# Side-chain replacements in a nanobody against Death-on-curing protein

The target was the Death-on-curing protein from Actinomycetes.

Target sequence: MTEYLDRDDVLVAGAAGVGVEFRVADYGLLDAAVARPQATAFGVDAYPDLFTKAAALLQFLVRNHALVDGNKRTAWAAAWTFLYLNGVELDPDVDVDDAENFINSVVTEGDSQLSELAPELRAFSSE

Starting nanobody, numbered sequentially rather than by an antibody scheme: EVQLVESGGGLVQAGGSLRLSCVASGITISNHLLAWYRQPPGNERDWVATIDSEFAYYADSVKGRFTVSRDNAKNTLYLQMNSLEPEDTATYYCWDKKNDIWGQGTLVTVSS

All structures and effects described here were computed, and none was measured.

## Y57E

Replacing the binder's Y57, in CDR2, with glutamate was predicted to weaken binding. The tyrosine had rested against target residues A32, A35, R36 and A39, a patch of methyl groups beside an arginine. Glutamate could in principle pair with R36, but it offers little surface for covering the alanines. The mutant could not be placed reliably on the target, and Y57 stayed.

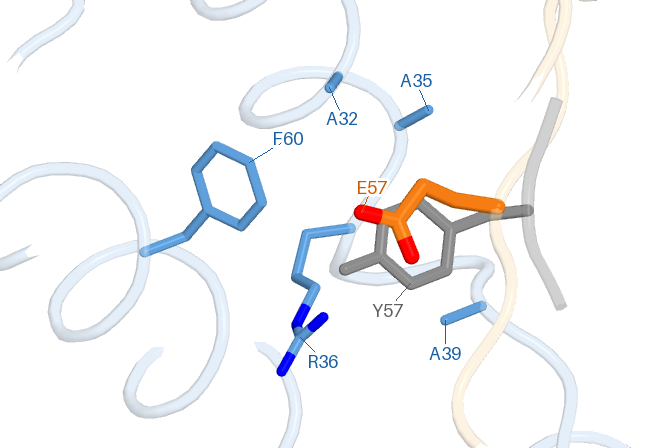
Y57E beside target A32, A35, R36, A39 and F60, with the old side chain in gray, the new one in orange and target residues in blue. Dashes in these pictures mark polar contacts in a single prediction; the text goes by what most predictions agree on, which may be fewer bonds.

## Y57A

Alanine at the same binder position gave a large predicted loss. It removed the ring that had covered target A32, A35, R36 and A39, and the binding orientation again became uncertain. A nonpolar side chain was evidently not enough, which suggested that size mattered too. The starting design was kept.

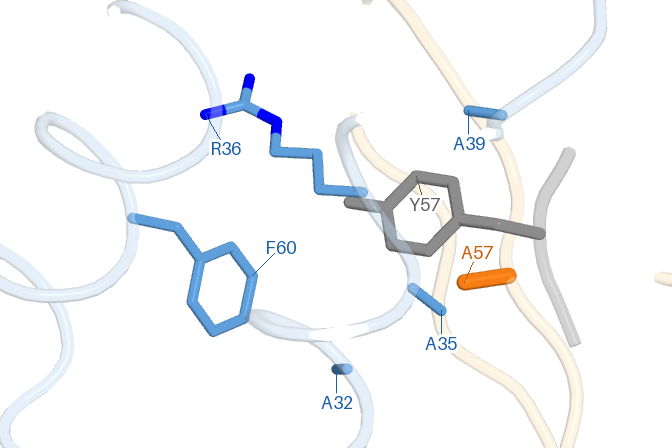
Y57A with target A32, A35, R36, A39 and F60.

## K97P

The K97P mutant, altered in CDR3, ranked far lower and was discarded. The binder's lysine had lain against target N64 and formed a hydrogen bond with it, whereas the mutant had no dependable binding geometry. Proline lacks that reach and also constrains the backbone, so either the missing contact or a distorted loop could have been responsible.

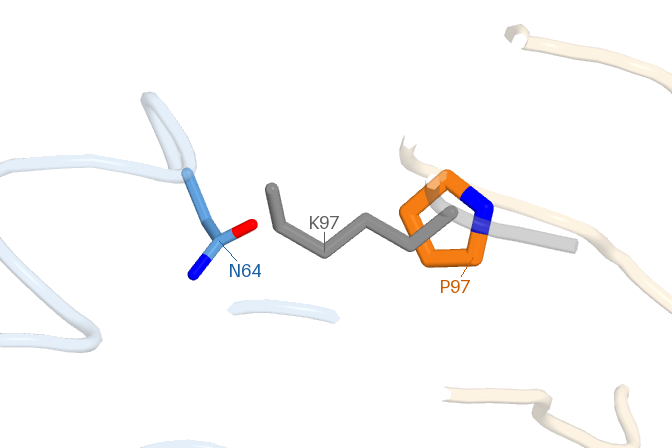
K97P near target N64, with the mutant superimposed on the earlier design's pose.

## L33M

In CDR1, L33M came out ahead in the prediction. The binder's leucine had only grazed target F60, while methionine settled against it. Methionine is longer, unbranched and flexible, and its sulfur interacts well with aromatic rings, so it probably closed a gap that leucine had left. This mutant became the best design so far.

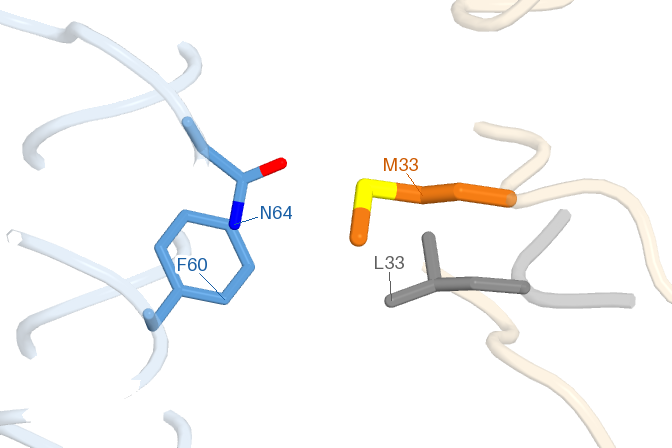
L33M with target F60 and N64.

## F55S

The CDR2 replacement F55S was predicted to boost binding greatly, and it was carried forward with M33. The binder's phenylalanine had leaned on target A41 and A46; serine instead formed a hydrogen bond with target Y47. Contact between binder E54 and target F42 was lost as well. A small polar side chain apparently suited this target loop better than a ring did, even at the cost of some nonpolar contact.

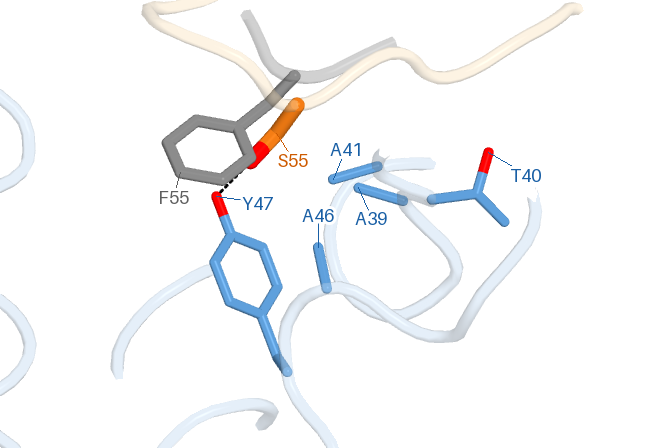
F55S among target A39, T40, A41, A46 and Y47.

## Y57T

With threonine at binder position 57, the mutant fell far behind the best design so far in the prediction. By now Y57 reached target F60 as well as A32, A35, R36 and A39. Threonine retains a hydroxyl but is short and branched, and it probably could not span this patch. No trustworthy arrangement of the complex emerged, so tyrosine remained.

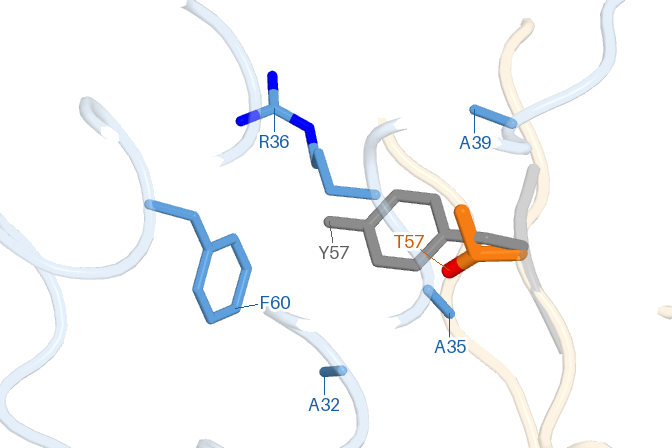
Y57T with target A32, A35, R36, A39 and F60.

## D52V

A large predicted loss followed the CDR2 replacement D52V. The binder's aspartate had formed a salt bridge with target R36, which uncharged valine cannot do, and the mutant's position on the target was uncertain. R36 seemed to need a negatively charged partner here. The replacement was dropped.

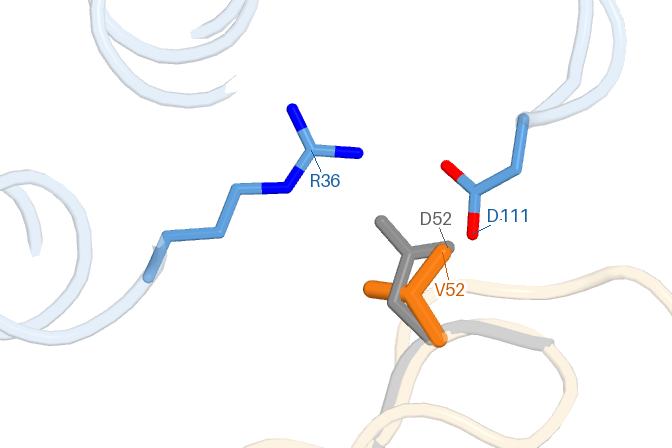
D52V near target R36 and D111, with the mutant overlaid on the earlier design's pose.

## A56G

Trimming the binder's A56 to glycine was predicted to strengthen binding. Both residues made a backbone-to-backbone hydrogen bond with target T40, so the contacts alone did not explain the gain. Glycine has no side chain and tolerates backbone angles that other residues do not, which may have let CDR2 sit more comfortably. G56 joined M33 and S55 in the best design so far.

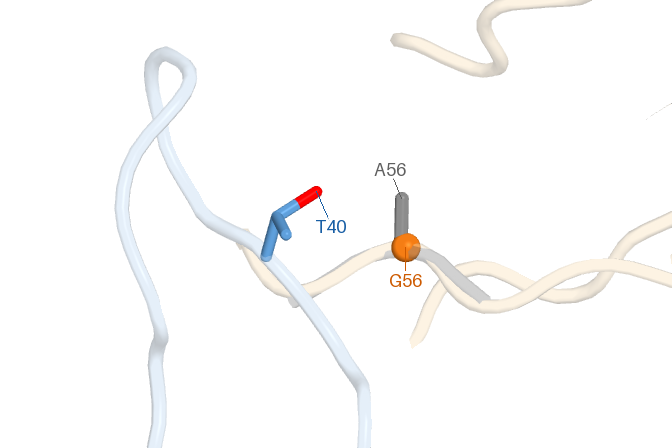
A56G beside target T40.

## M33I

The M33I mutant ranked far lower. Where the binder's methionine had pressed against target F60, isoleucine made no consistent contact with the target. Isoleucine branches close to the backbone and has less reach. Taken with the earlier leucine, this suggested that the site needed length and flexibility as well as hydrophobicity. M33 was retained.

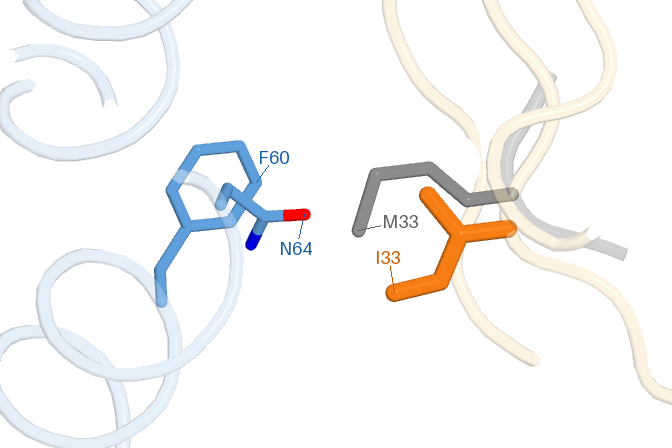
M33I with target F60 and N64.

## G56L

Leucine in place of the binder's G56 was predicted to diminish binding sharply. The backbone hydrogen bond with target T40 survived, but binder Y57 lost touch with target F60, and the binder's framework residue K63 lost a hydrogen bond with target Q38. The added bulk probably shifted the way the nanobody sat, with consequences beyond the replaced residue. Glycine stayed.

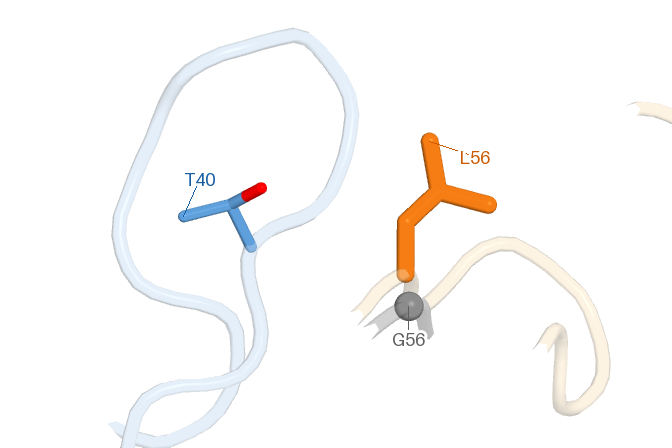
G56L beside target T40.

## K97Y

K97Y left the ranking about where it had been. The binder's lysine had made a hydrogen bond with target N64; tyrosine gave that up but lay against target L29, F60 and N64. Broader packing may have offset the lost polar interaction. The hydrogen bond therefore looked dispensable, although this did not settle why proline had fared poorly. K97 was kept.

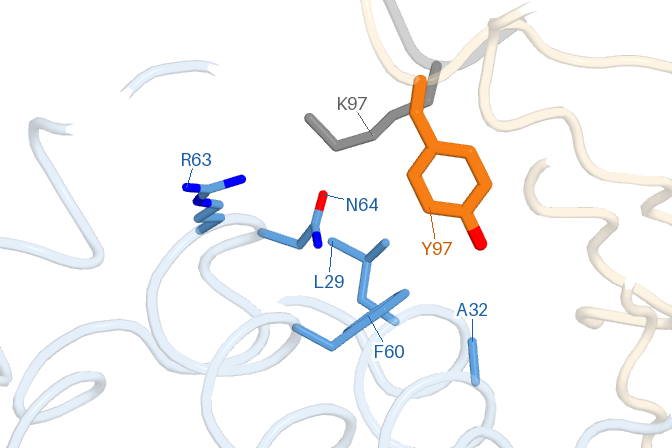
K97Y among target L29, A32, F60, R63 and N64.

## Y58W

Enlarging the binder's Y58, in CDR2, to tryptophan produced a large predicted loss. Both rings merely brushed target A35 and T40, so the contacts offered no explanation. The larger ring may have disturbed the nanobody's own structure next to Y57. The mutant was set aside.

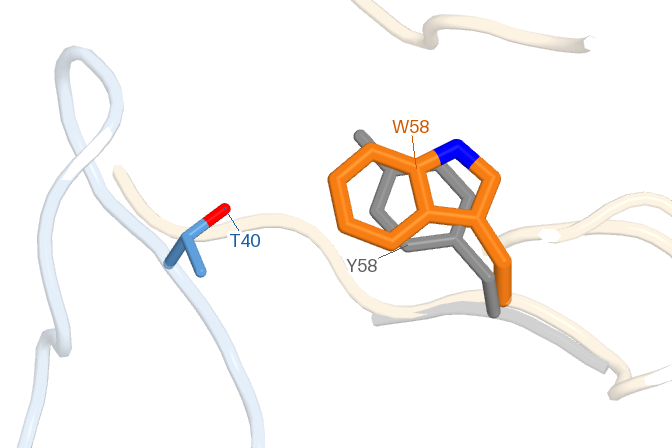
Y58W near target T40.

## G56T

Threonine at binder position 56 came out far behind in the prediction and was not adopted. As with leucine, the backbone hydrogen bond with target T40 persisted, while binder Y57 lost target F60 and binder K63 lost target Q38. This time Y57 also parted from target A32. Since polar and nonpolar side chains both ranked below glycine, the likely constraint was space or backbone shape.

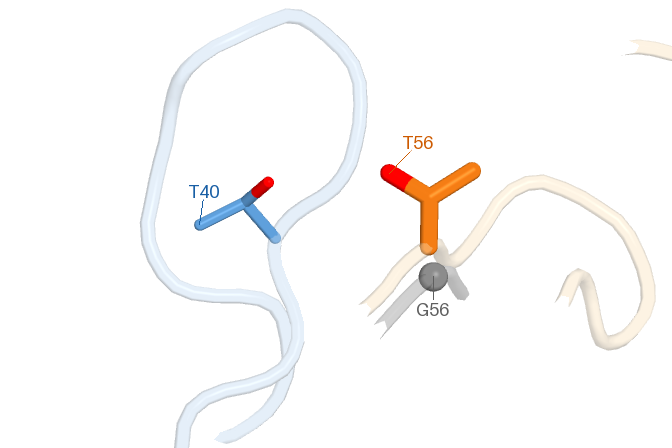
G56T beside target T40.

## S55Y

The S55Y mutant ranked lower than the best design so far. In that design the binder's serine now made only glancing contact with target A39, T40, A41, A46 and Y47. Tyrosine fitted against target A41, A46 and D111, but the salt bridge between binder D52 and target R36 disappeared.

Both aromatic residues had thus ranked below serine here. Its advantage perhaps came more from being small than from its earlier hydrogen bond with target Y47. S55 remained.

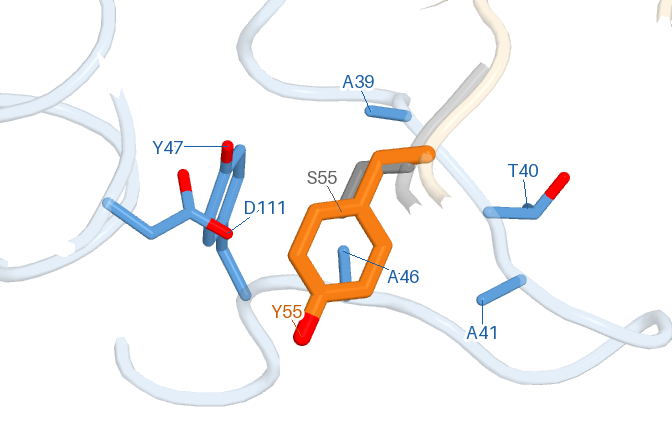
S55Y among target A39, T40, A41, A46, Y47 and D111.

## Y57A with M33, S55 and G56

Made in this newer background, Y57A was predicted to weaken binding greatly. The binder's alanine still touched target A35 and A39, but the tyrosine's contacts with A32, R36 and F60 were gone. The gains made elsewhere had evidently not made the ring expendable, and Y57 was kept.

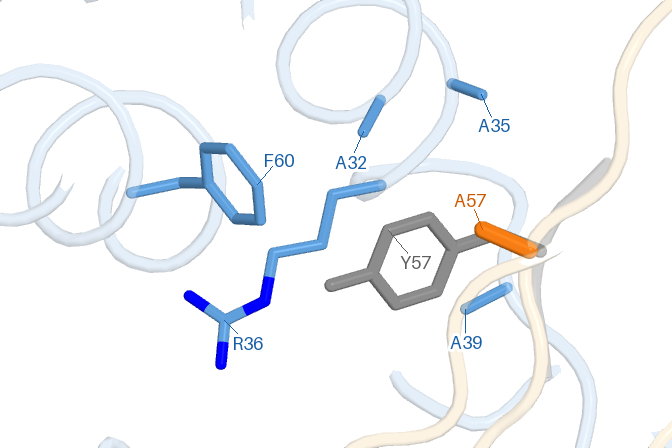
Y57A with target A32, A35, R36, A39 and F60.

## H32N

The CDR1 replacement H32N made essentially no difference to the prediction. Neither the binder's histidine nor the asparagine maintained contact with the target, which probably explained the tolerance, even right next to M33. The replacement was not carried forward.

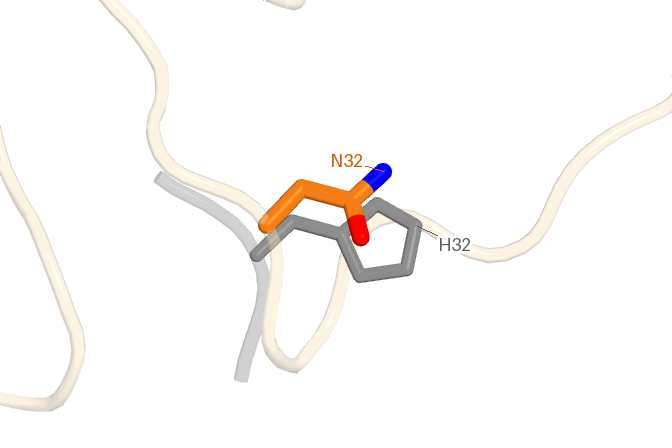
H32N, with no target residue near enough to be drawn.

## K98D

Reversing a CDR3 charge with K98D gave a mutant that ranked about level with the best design so far. The binder's K98 had had no lasting target contact, whereas D98 sat near the similarly charged target E109. Binder D52 also came close to target D111, another pairing of negative charges. Meanwhile, binder S55 gained a hydrogen bond with target D111, and binder K97 gained a salt bridge with target E109. Attraction and repulsion may have roughly cancelled, and K98 stayed.

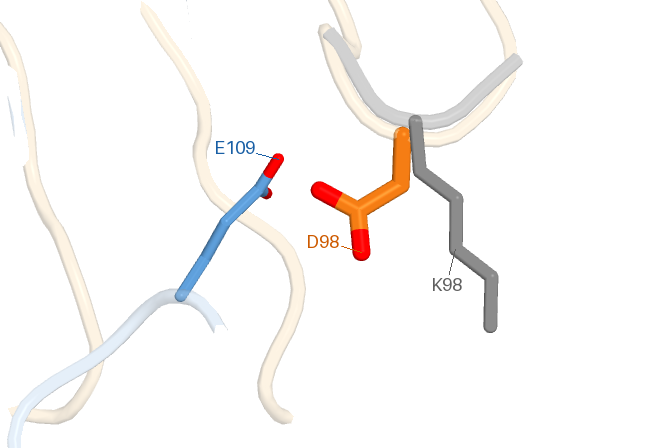
K98D near target E109.

## D52E

Lengthening the binder's D52 to glutamate brought a predicted gain, and the replacement was kept. E52 preserved the salt bridge with target R36, although it lay near the negative charge of target D111. Binder K97 also gained a salt bridge with target E109. The extra methylene may have allowed a better fit while preserving the charge that valine had lacked. The K97 bridge may have helped, but it had also appeared in K98D without a net gain.

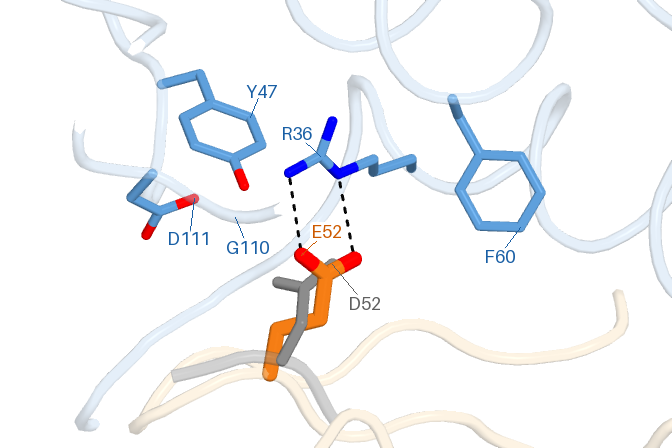
D52E among target R36, Y47, F60, G110 and D111.

## What the target wanted from a binder

The best design overall combined L33M, D52E, F55S and A56G. It ranked far higher than the starting nanobody, and its interface was predicted with confidence.

Final sequence: EVQLVESGGGLVQAGGSLRLSCVASGITISNHMLAWYRQPPGNERDWVATIESESGYYADSVKGRFTVSRDNAKNTLYLQMNSLEPEDTATYYCWDKKNDIWGQGTLVTVSS

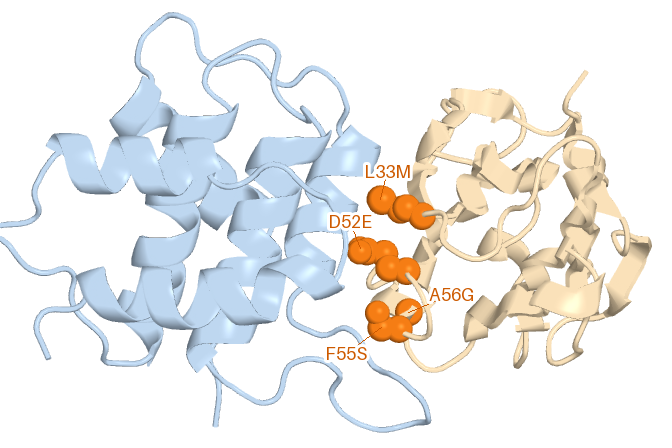
The whole final complex, with the target in pale blue, the binder in pale orange and the side chains that differ from the start as orange spheres.

The predictions favored broad coverage of the target's helical surface. Binder Y57 spanned target A32, A35, R36, A39 and F60, and no smaller residue tried could substitute for its ring. At binder position 33, long, flexible methionine met target F60 better than branched leucine or isoleucine did. Binder position 52 called for an acid to pair with target R36, preferably glutamate.

Beside the target loop around T40, the predictions favored small residues: serine at binder position 55, and glycine at 56, whose backbone bonded with T40. Binder position 97 accepted either lysine, which engaged target N64 and E109, or tyrosine, which spread over target L29, F60 and N64.

Other contacts in the final model were never tested by replacement. Binder W47 covered target G28, D31, A32 and A35, and binder W95 met target L29. Binder E54 once again lay against target F42, and binder K63 formed a hydrogen bond with target Q38.

On the binder, the predictions argued against shrinking Y57, putting valine at 52, placing a ring at 55, adding a side chain at 56, enlarging Y58 to tryptophan or introducing proline at 97. Overall, they favored an aromatic ring on the target's alanine-rich helix, a negative charge at its R36, and little bulk against the adjoining loop.